Student: The target is the betaproteobacterial chaperone modulatory protein CbpM: MRTPNQRHSHEEWEHTTEEVDLKIVQLAVMCNIRLLEPGVINRVLDNDTSLCHSDHQGAFEQLRGMVFLHYEIQKRLAGELGAADAAEVVARVRQHLLVRVGTQLGTPR

The starting design is an antibody Fv: VH: QVQLQQSGPELVRPGASVKISCKASGYNFINGAINWVKQRPGQGLEWIGWIFPLRGATKYNEKFKGKATLTVDKSSSTAFMQLSSLTSEDSAVYFCATAVNLYSEYWGQGTTVTVSS VL: DIVMTQAAFSNPVTLGTSASISCRSSKSIEEDDIYNDLYWYLQRPGQSPQLLIYRISKRASGVPDRFSGSGSGTDFALRISRVEAEDVGVYYCGQDDYASLTFGTGTKLELK

Predicted starting complex, target first:
């Protein structure tokens, strides 16, 4: 008897997340937004347009959409792992995002 | 403009199955989950489950496991819910809903299912 | 499992005055947690639910500023200043907790 449920590979979800994160980094650079600053990700999700110059509001809309998609993906992954592991998943995702954005925006010296 | 258009009312007999559709337009269908919600006459809202079109992943309220089955067709941007082994307790209005961002949420118009002998 | 508790009826109000609707959650909710969120919905007679408030206190797109949400921990309220006839309906709180959605039982707003 065939089971209707098919489990998604964590590697496939993580790969999809990586593609989304790379676009987020690109859009954050275009908007001159420091996602590493505390609360900034939430302000993006809350549509705080003051974060981005008026000339780049189209990129800001895309950034907001991609950040929303990133967390929708992670929410579904947390749903598969159970609520008990959700804080650890959230922490890993947040740290990964912050490291990649910081690397892109950082200046060596 | 975002719109969720649901299929029309269903009058069905006990023991049958029904499949309700929810056609999405005006946004990228893979960006958010489609939630399904039940409302019996004169009663509150009851979450059935969600389906995430990106990978077809689902989660069900335990009360509806075995009763409801959620699927999507990405090529037509349409979500489906099948209700099986219908009883009078399944007579309700069924809604689909999606969030496209944190501050905007869209609901279908509802599909009335009437299970009658 | 999460339980969202509401009284079935509000105290009746006069048009142009304010109303307050309470919701108690069995699980704590914090405003800065995007995975565990508190919503308010209005369902007018014969209509689909409409999102009013997300993240405890933030108004959804197009919602008038006479609607405000407040609360913390497990106790939350929706306040409606200057109640209008179109505000009549059933108000639901909702909690989204890591991919599970739970609705309150609903509170019917009544006019005097």
């Amino acid at each position: 008897m065939r089971t209707p449920n098919q489990r998604h590979s964590h590697e496939e979800w993580e790969h999809t997340t990586e593609e989304v994160d790379l676009k987020i980094v690109q859009l954050a650079v275009m908007c001159n937004i420091r996602l590493l600053e505390p609360g900034v990700i939430n302000r993006v999700l809350d549509n705080d347009t003051s974060l981005c110059h008026s000339d780049h509001q189209g990129a800001f809309e895309q950034l907001r959409g991609m950040v929303f998609l990133h967390y929708e993906i992670q929410k579904r992954l947390a749903g598969e792992l159970g609520a008990a592991d959700a804080a650890e998943v959230v922490a890993r995702v947040r740290q990964h995002l912050l490291v990649r954005v910081g690397t892109q925006l950082g200046t060596p010296r | 403009q975002v719109q969720l258009q649901q299929s029309g009312p269903e009058l069905v007999r006990p023991g049958a199955s029904v499949k309700i559709s929810c056609k999405a337009s005006g946004y990228n269908f893979i960006n958010g989950a489609i939630n399904w919600v039940k409302q019996r006459p004169g009663q509150g809202l009851e979450w059935i489950g969600w389906i995430f079109p990106l990978r077809g992943a689902t989660k069900y309220n335990e009360k509806f496991k075995g009763k409801a089955t959620l699927t999507v067709d990405k090529s037509s941007s349409t979500a489906f819910m099948q209700l099986s082994s219908l009883t009078s307790e399944d007579s309700a209005v069924y809604f689909c809903a999606t969030a496209v961002n944190l501050y905007s949420e869209y609901w279908g118009q509802g599909t009335t299912v009437t299970v009658s002998s | 499992d999460i339980v969202m508790t509401q009284a079935a009826f509000s105290n009746p109000v006069t048009l142009g005055t304010s109303a307050s609707i309470s919701c108690r959650s069995s699980k704590s909710i914090e405003e800065d947690d995007i995975y565990n969120d508190l919503y308010w919905y209005l369902q007018r007679p014969g209509q689909s639910p409409q999102l009013l408030i997300y993240r405890i206190s933030k108004r959804a797109s197009g919602v008038p500023d006479r609607f405000s949400g407040s609360g913390s921990g497990t106790d939350f309220a929706l306040r409606i200043s200057r109640v209008e006839a179109e505000d009549v309906g059933v108000y639901y709180c909702g909690q989204d907790d890591y991919a599970s959605l739970t609705f309150g039982t609903g509170t019917k707003l009544e006019l005097k």

How does it sit?

Tutor: Every structure and binding effect here, however plausible, is computed rather than measured. Numbering runs sequentially along each chain; binder residues are marked VH or VL, and the rest are the target's.

The Fv covers a mostly helical surface. VH CDR-H2 lies against Trp13, Thr16, Ile73 and Arg76, with VH Arg55 pairing with Glu12, while CDR-H3 reaches Leu45, Arg64 and Phe68. The VL loops meet Tyr71 and form salt bridges to Asp46 and Lys75.

Student: Briefly, what does VL Ile34Glu do to binding?

Tutor: It is predicted to impair it. In CDR-L1, the isoleucine rests against Leu45 and Tyr71. The variant has no reliable pose, but a charge probably suits that greasy patch poorly.

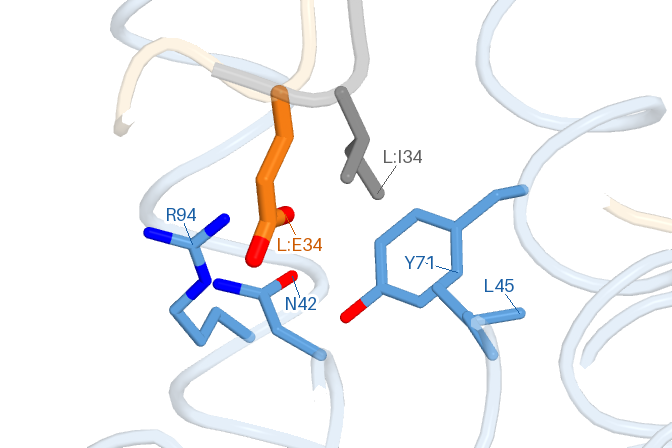
VL Ile34Glu overlaid on the earlier pose near Asn42, Leu45 and Tyr71, with the old side chain gray, the new orange and target residues blue. These views use one predicted model apiece and draw its polar contacts as dashes; the discussion ignores those that don't recur across predictions.

Student: Would VH Trp50Lys tighten or loosen the grip?

Tutor: Loosen it greatly, the prediction says. This CDR-H2 tryptophan lies against Arg76, and aromatic rings make good partners for arginine. Lysine's placement is uncertain, but it presumably replaces that fit with repulsion between positive charges.

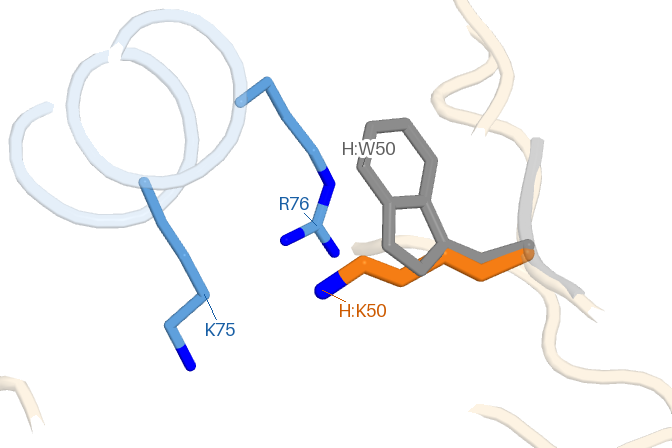
VH Trp50Lys overlaid on the earlier pose, with Lys75 and Arg76.

Student: After VH Phe52Arg and VH Asn101Phe, does the Fv bind more or less avidly?

Tutor: Far less avidly, as modelled. VH Phe52 nestles among Trp13, Glu72, Ile73 and Arg76, whereas VH Asn101 in CDR-H3 only grazes Phe68. Losing a well-surrounded ring could be costly, but with two substitutions and no trustworthy pose, neither can be singled out.

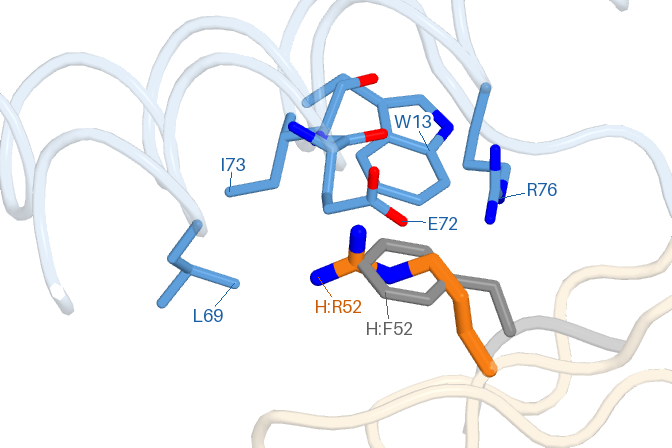
VH Phe52Arg overlaid on the earlier pose, among Trp13, Glu72, Ile73 and Arg76.

Student: With VH Asn31Asp and VH Ala57Asn, is binding tightened or loosened?

Tutor: Loosened, by the look of the prediction. VH Asn31 in CDR-H1 brushes Phe68, Leu69 and Glu72; VH Ala57 in CDR-H2 brushes Trp13 and Glu80. Aspartate might repel Glu72, or asparagine crowd its neighbours, but the pose is too uncertain to tell.

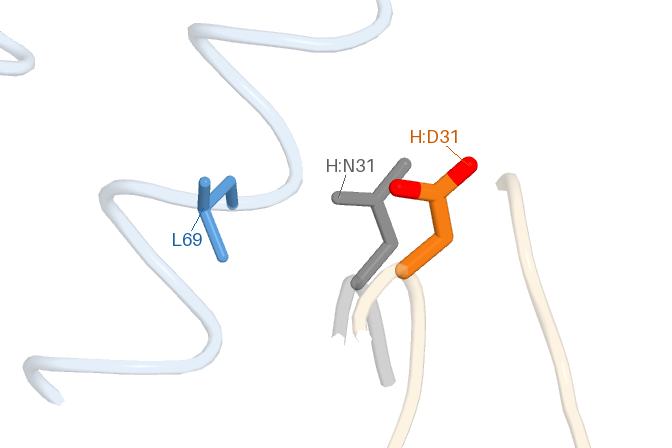
VH Asn31Asp overlaid on the earlier pose, beside Leu69.

Student: Does VL Arg55Tyr disrupt the association?

Tutor: Yes, disruption is predicted. This CDR-L2 arginine hydrogen-bonds to Asn42 and forms a salt bridge with Asp46. No dependable pose emerges for tyrosine, which lacks the charge to keep that bridge.

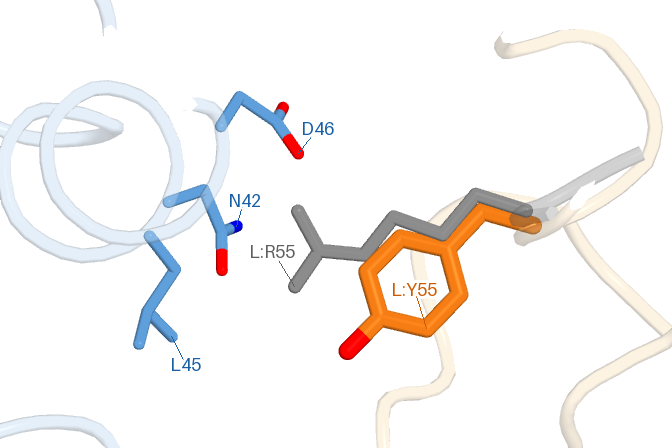
VL Arg55Tyr overlaid on the earlier pose, with Asn42, Leu45 and Asp46.

Student: Does VH Asn31Leu make the complex less stable?

Tutor: Yes, its computed stability falls. A hydrophobic side chain might seem suited to Phe68 and Leu69, yet the variant cannot be placed with confidence. The asparagine's light contacts don't explain the loss.

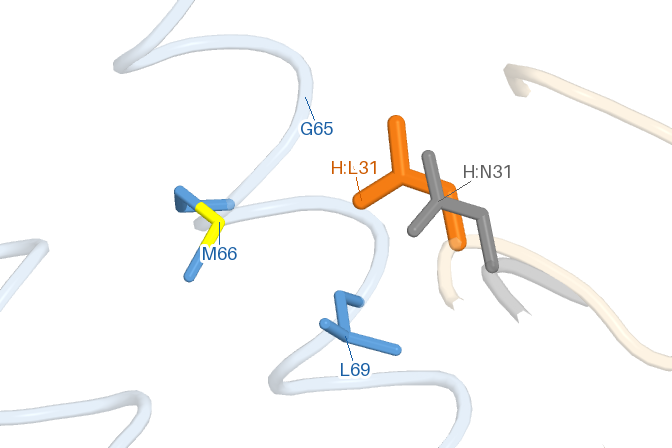
VH Asn31Leu, with Gly65, Met66 and Leu69.

Student: And the effect of VL Tyr35Arg on binding?

Tutor: It impairs predicted binding. The CDR-L1 tyrosine leans on Tyr71, Gln74 and Lys75. Arginine's pose is unresolved, but its positive charge may be unwelcome beside Lys75.

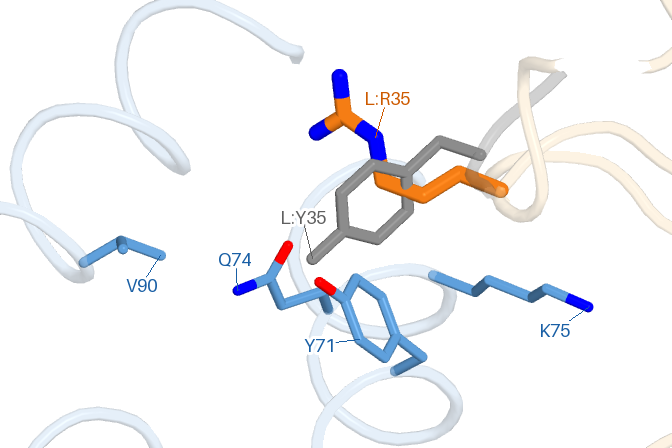
VL Tyr35Arg, with Tyr71, Gln74 and Lys75.

Student: Would VH Asn31Val with VL Arg55Tyr tighten or loosen the hold?

Tutor: They are expected to loosen it sharply, and leave no convincing pose. The arginine's bonds to Asn42 and Asp46 are again given up. Since the tyrosine alone costs less, valine seems to add a penalty near Leu69. The starting design is still the running best.

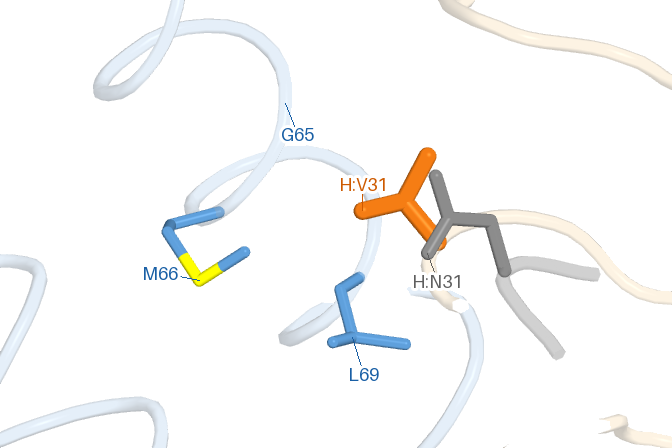
VH Asn31Val, with Gly65, Met66 and Leu69.

Student: After VL Ile29Val, is binding more or less avid?

Tutor: Much more avid, the modelling suggests, and this becomes the running best. Neither side chain at this CDR-L1 position makes lasting contact with the target. Elsewhere, VL Lys58 in CDR-L2 gains a salt bridge to Asp46. The smaller valine may let the loops settle differently, though that link is an inference.

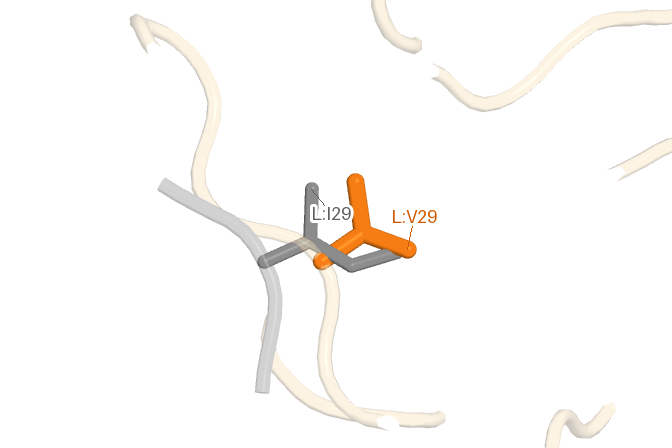
VL Ile29Val, with no target residue close enough to be drawn.

Student: With VL Lys58His, is binding tightened or loosened?

Tutor: Greatly loosened, in the prediction. Histidine, shorter and mostly uncharged, loses the bridge to Asp46 and finds no steady partner. VH Leu54 also comes off Ile73. This supports the idea that the bridge matters.

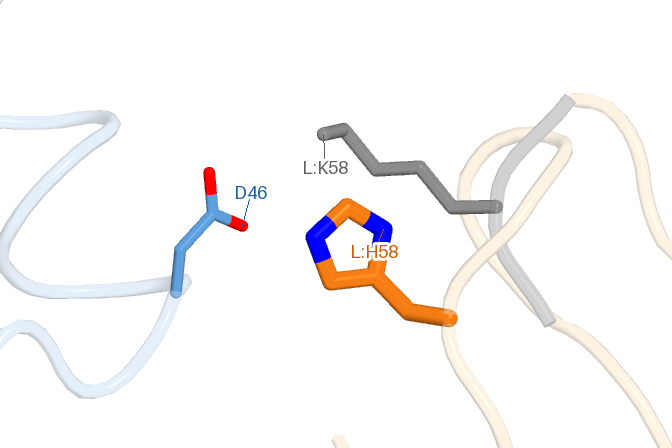
VL Lys58His, with Asp46.

Student: Does VL Asp96Val disrupt the association?

Tutor: Yes, severely, as computed. The CDR-L3 aspartate pairs with Lys75, while valine holds no stable contact. VH Ala33 leaves Arg76, VH Leu54 leaves Ile73, and VH Arg55 stops packing against Glu12. VH Arg55 gains bonds to Thr16 and Glu19, and VL Tyr35 reaches Ala78, but these apparently cannot replace the lost charge pair and packing.

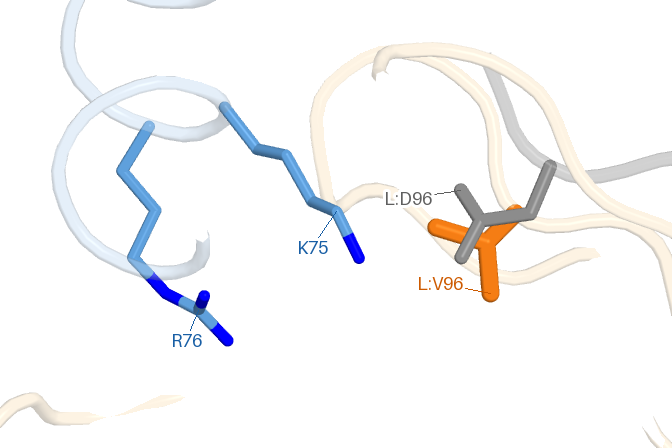
VL Asp96Val, with Lys75 and Arg76.

Student: Do VL Tyr35Leu and VL Ala99Gly make the complex less stable?

Tutor: No, it is predicted to become more stable, and both join VL Val29 in the running best. By this stage the tyrosine touches only Tyr71 and Gln74; leucine keeps both and adds Lys75. In CDR-L3, glycine just reaches Lys75 and Arg76, where alanine had no steady contact, though VL Tyr98 leaves Ala78. Smaller side chains may allow a closer fit, but the credit cannot be divided.

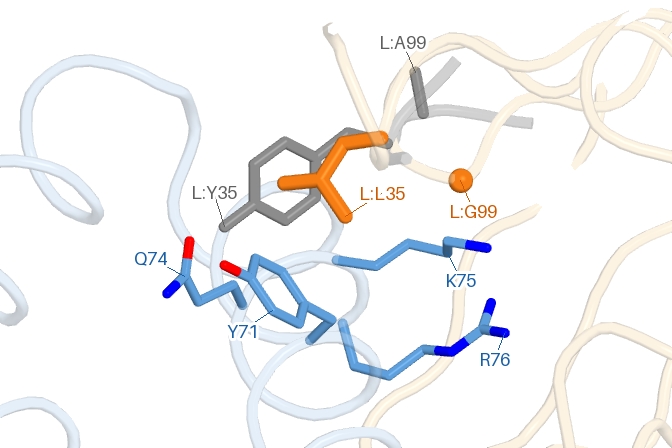
VL Tyr35Leu and VL Ala99Gly, with Tyr71, Gln74, Lys75 and Arg76.

Student: In brief, VH Ala57Ser and binding?

Tutor: No real effect is predicted, so alanine stays. It now packs against Trp13 and Glu80; serine only skims those two and Arg76. Being similarly small, it seems tolerated, without its hydroxyl earning anything.

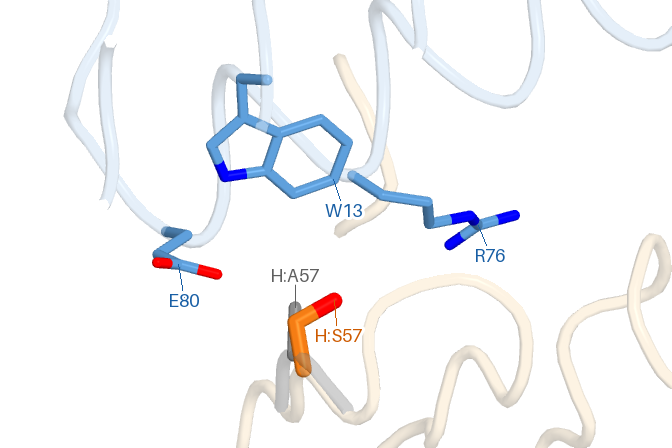
VH Ala57Ser, with Trp13, Arg76 and Glu80.

Student: Would VH Asn31Tyr with VH Asn101Leu tighten or loosen the grip?

Tutor: Loosen it, going by the model. Tyrosine lies on Leu69, as asparagine does in the running best, while leucine loses the faint touch on Phe68. The VH Ala33 backbone gains a hydrogen bond to Glu72, but VH Leu54 parts from Ile73, VH Leu102 from Leu45, and VH Tyr103 from Asn47. That lost packing may outweigh the gain.

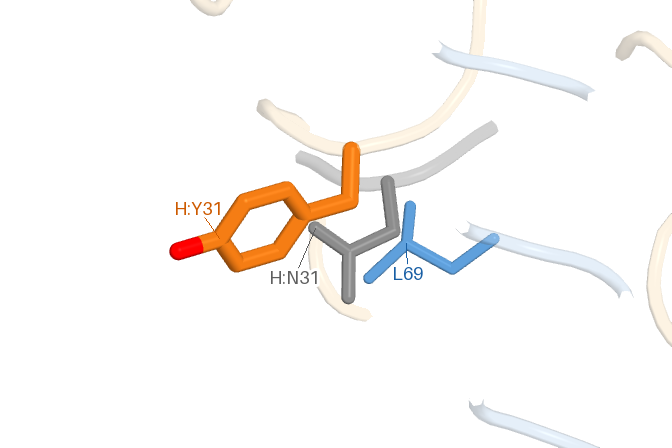
VH Asn31Tyr, with Leu69.

Student: After VH Asn101Leu alone, does the Fv bind more or less avidly?

Tutor: Apparently neither; predicted binding looks unchanged, and the running best stands. Leucine again misses Phe68. The backbone bond to Glu72 reappears, VH Phe52 gains Glu72, and VL Tyr98 regains Ala78. Against that, VH Leu102 leaves Leu45 and VL Tyr54 loses a hydrogen bond to Asp46. These seem to cancel, which points to VH Asn31Tyr as the previous round's liability.

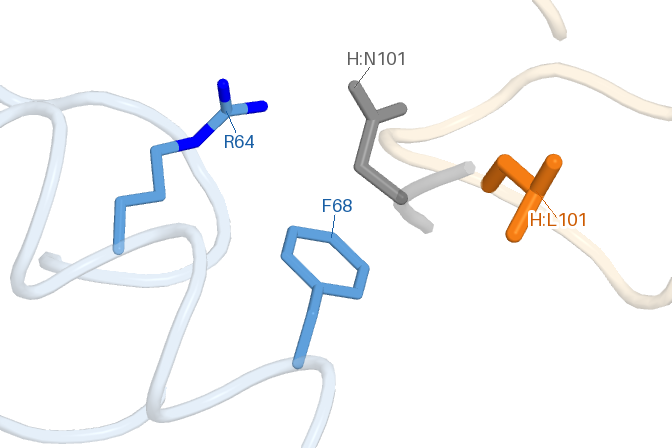
VH Asn101Leu, with Arg64 and Phe68.

Student: Which design comes out best overall?

Tutor: The one carrying VL Ile29Val, Tyr35Leu and Ala99Gly, with a confidently modelled interface and far better predicted binding than the start. Its sequence is: VH: QVQLQQSGPELVRPGASVKISCKASGYNFINGAINWVKQRPGQGLEWIGWIFPLRGATKYNEKFKGKATLTVDKSSSTAFMQLSSLTSEDSAVYFCATAVNLYSEYWGQGTTVTVSS VL: DIVMTQAAFSNPVTLGTSASISCRSSKSVEEDDILNDLYWYLQRPGQSPQLLIYRISKRASGVPDRFSGSGSGTDFALRISRVEAEDVGVYYCGQDDYGSLTFGTGTKLELK

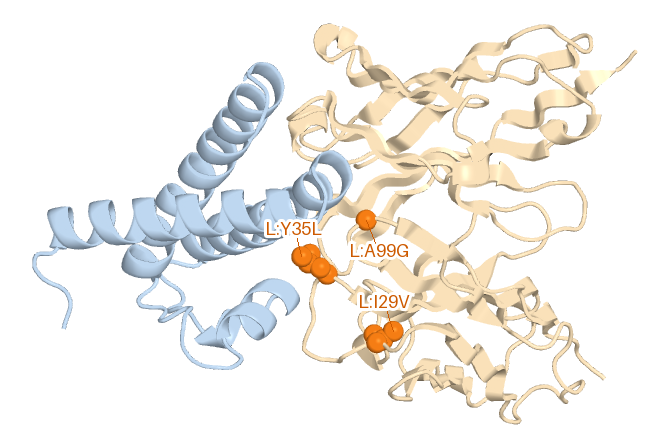
The whole final complex, with the target pale blue, the binder pale orange and side chains that differ from the start as orange spheres.

Student: So what does this target want from a binder?

Tutor: The predictions favor complementary charges: VL Arg55 and VL Lys58 for Asp46, and VL Asp96 for Lys75. They favor an aromatic ring against Arg76 at VH 50, probably also at VH 52, and hydrophobic packing around Tyr71 from VL Ile34 and VL Leu35. VH Arg55 on Glu12, VH Leu102 on Leu45 and Phe68, and VH Tyr103 on Arg64 also contribute contacts, though none is substituted here.

Smaller side chains are favored at VL 29, and at VL 35 and 99 as a pair. VH 57 accepts alanine or serine, and VH 101 asparagine or leucine. VH 31 seems best left as asparagine, since every variant changing it fares worse. The predictions argue against breaking the salt bridges to Asp46 and Lys75, putting an acid against Leu45 and Tyr71, or bringing positive charge up to Lys75 and Arg76.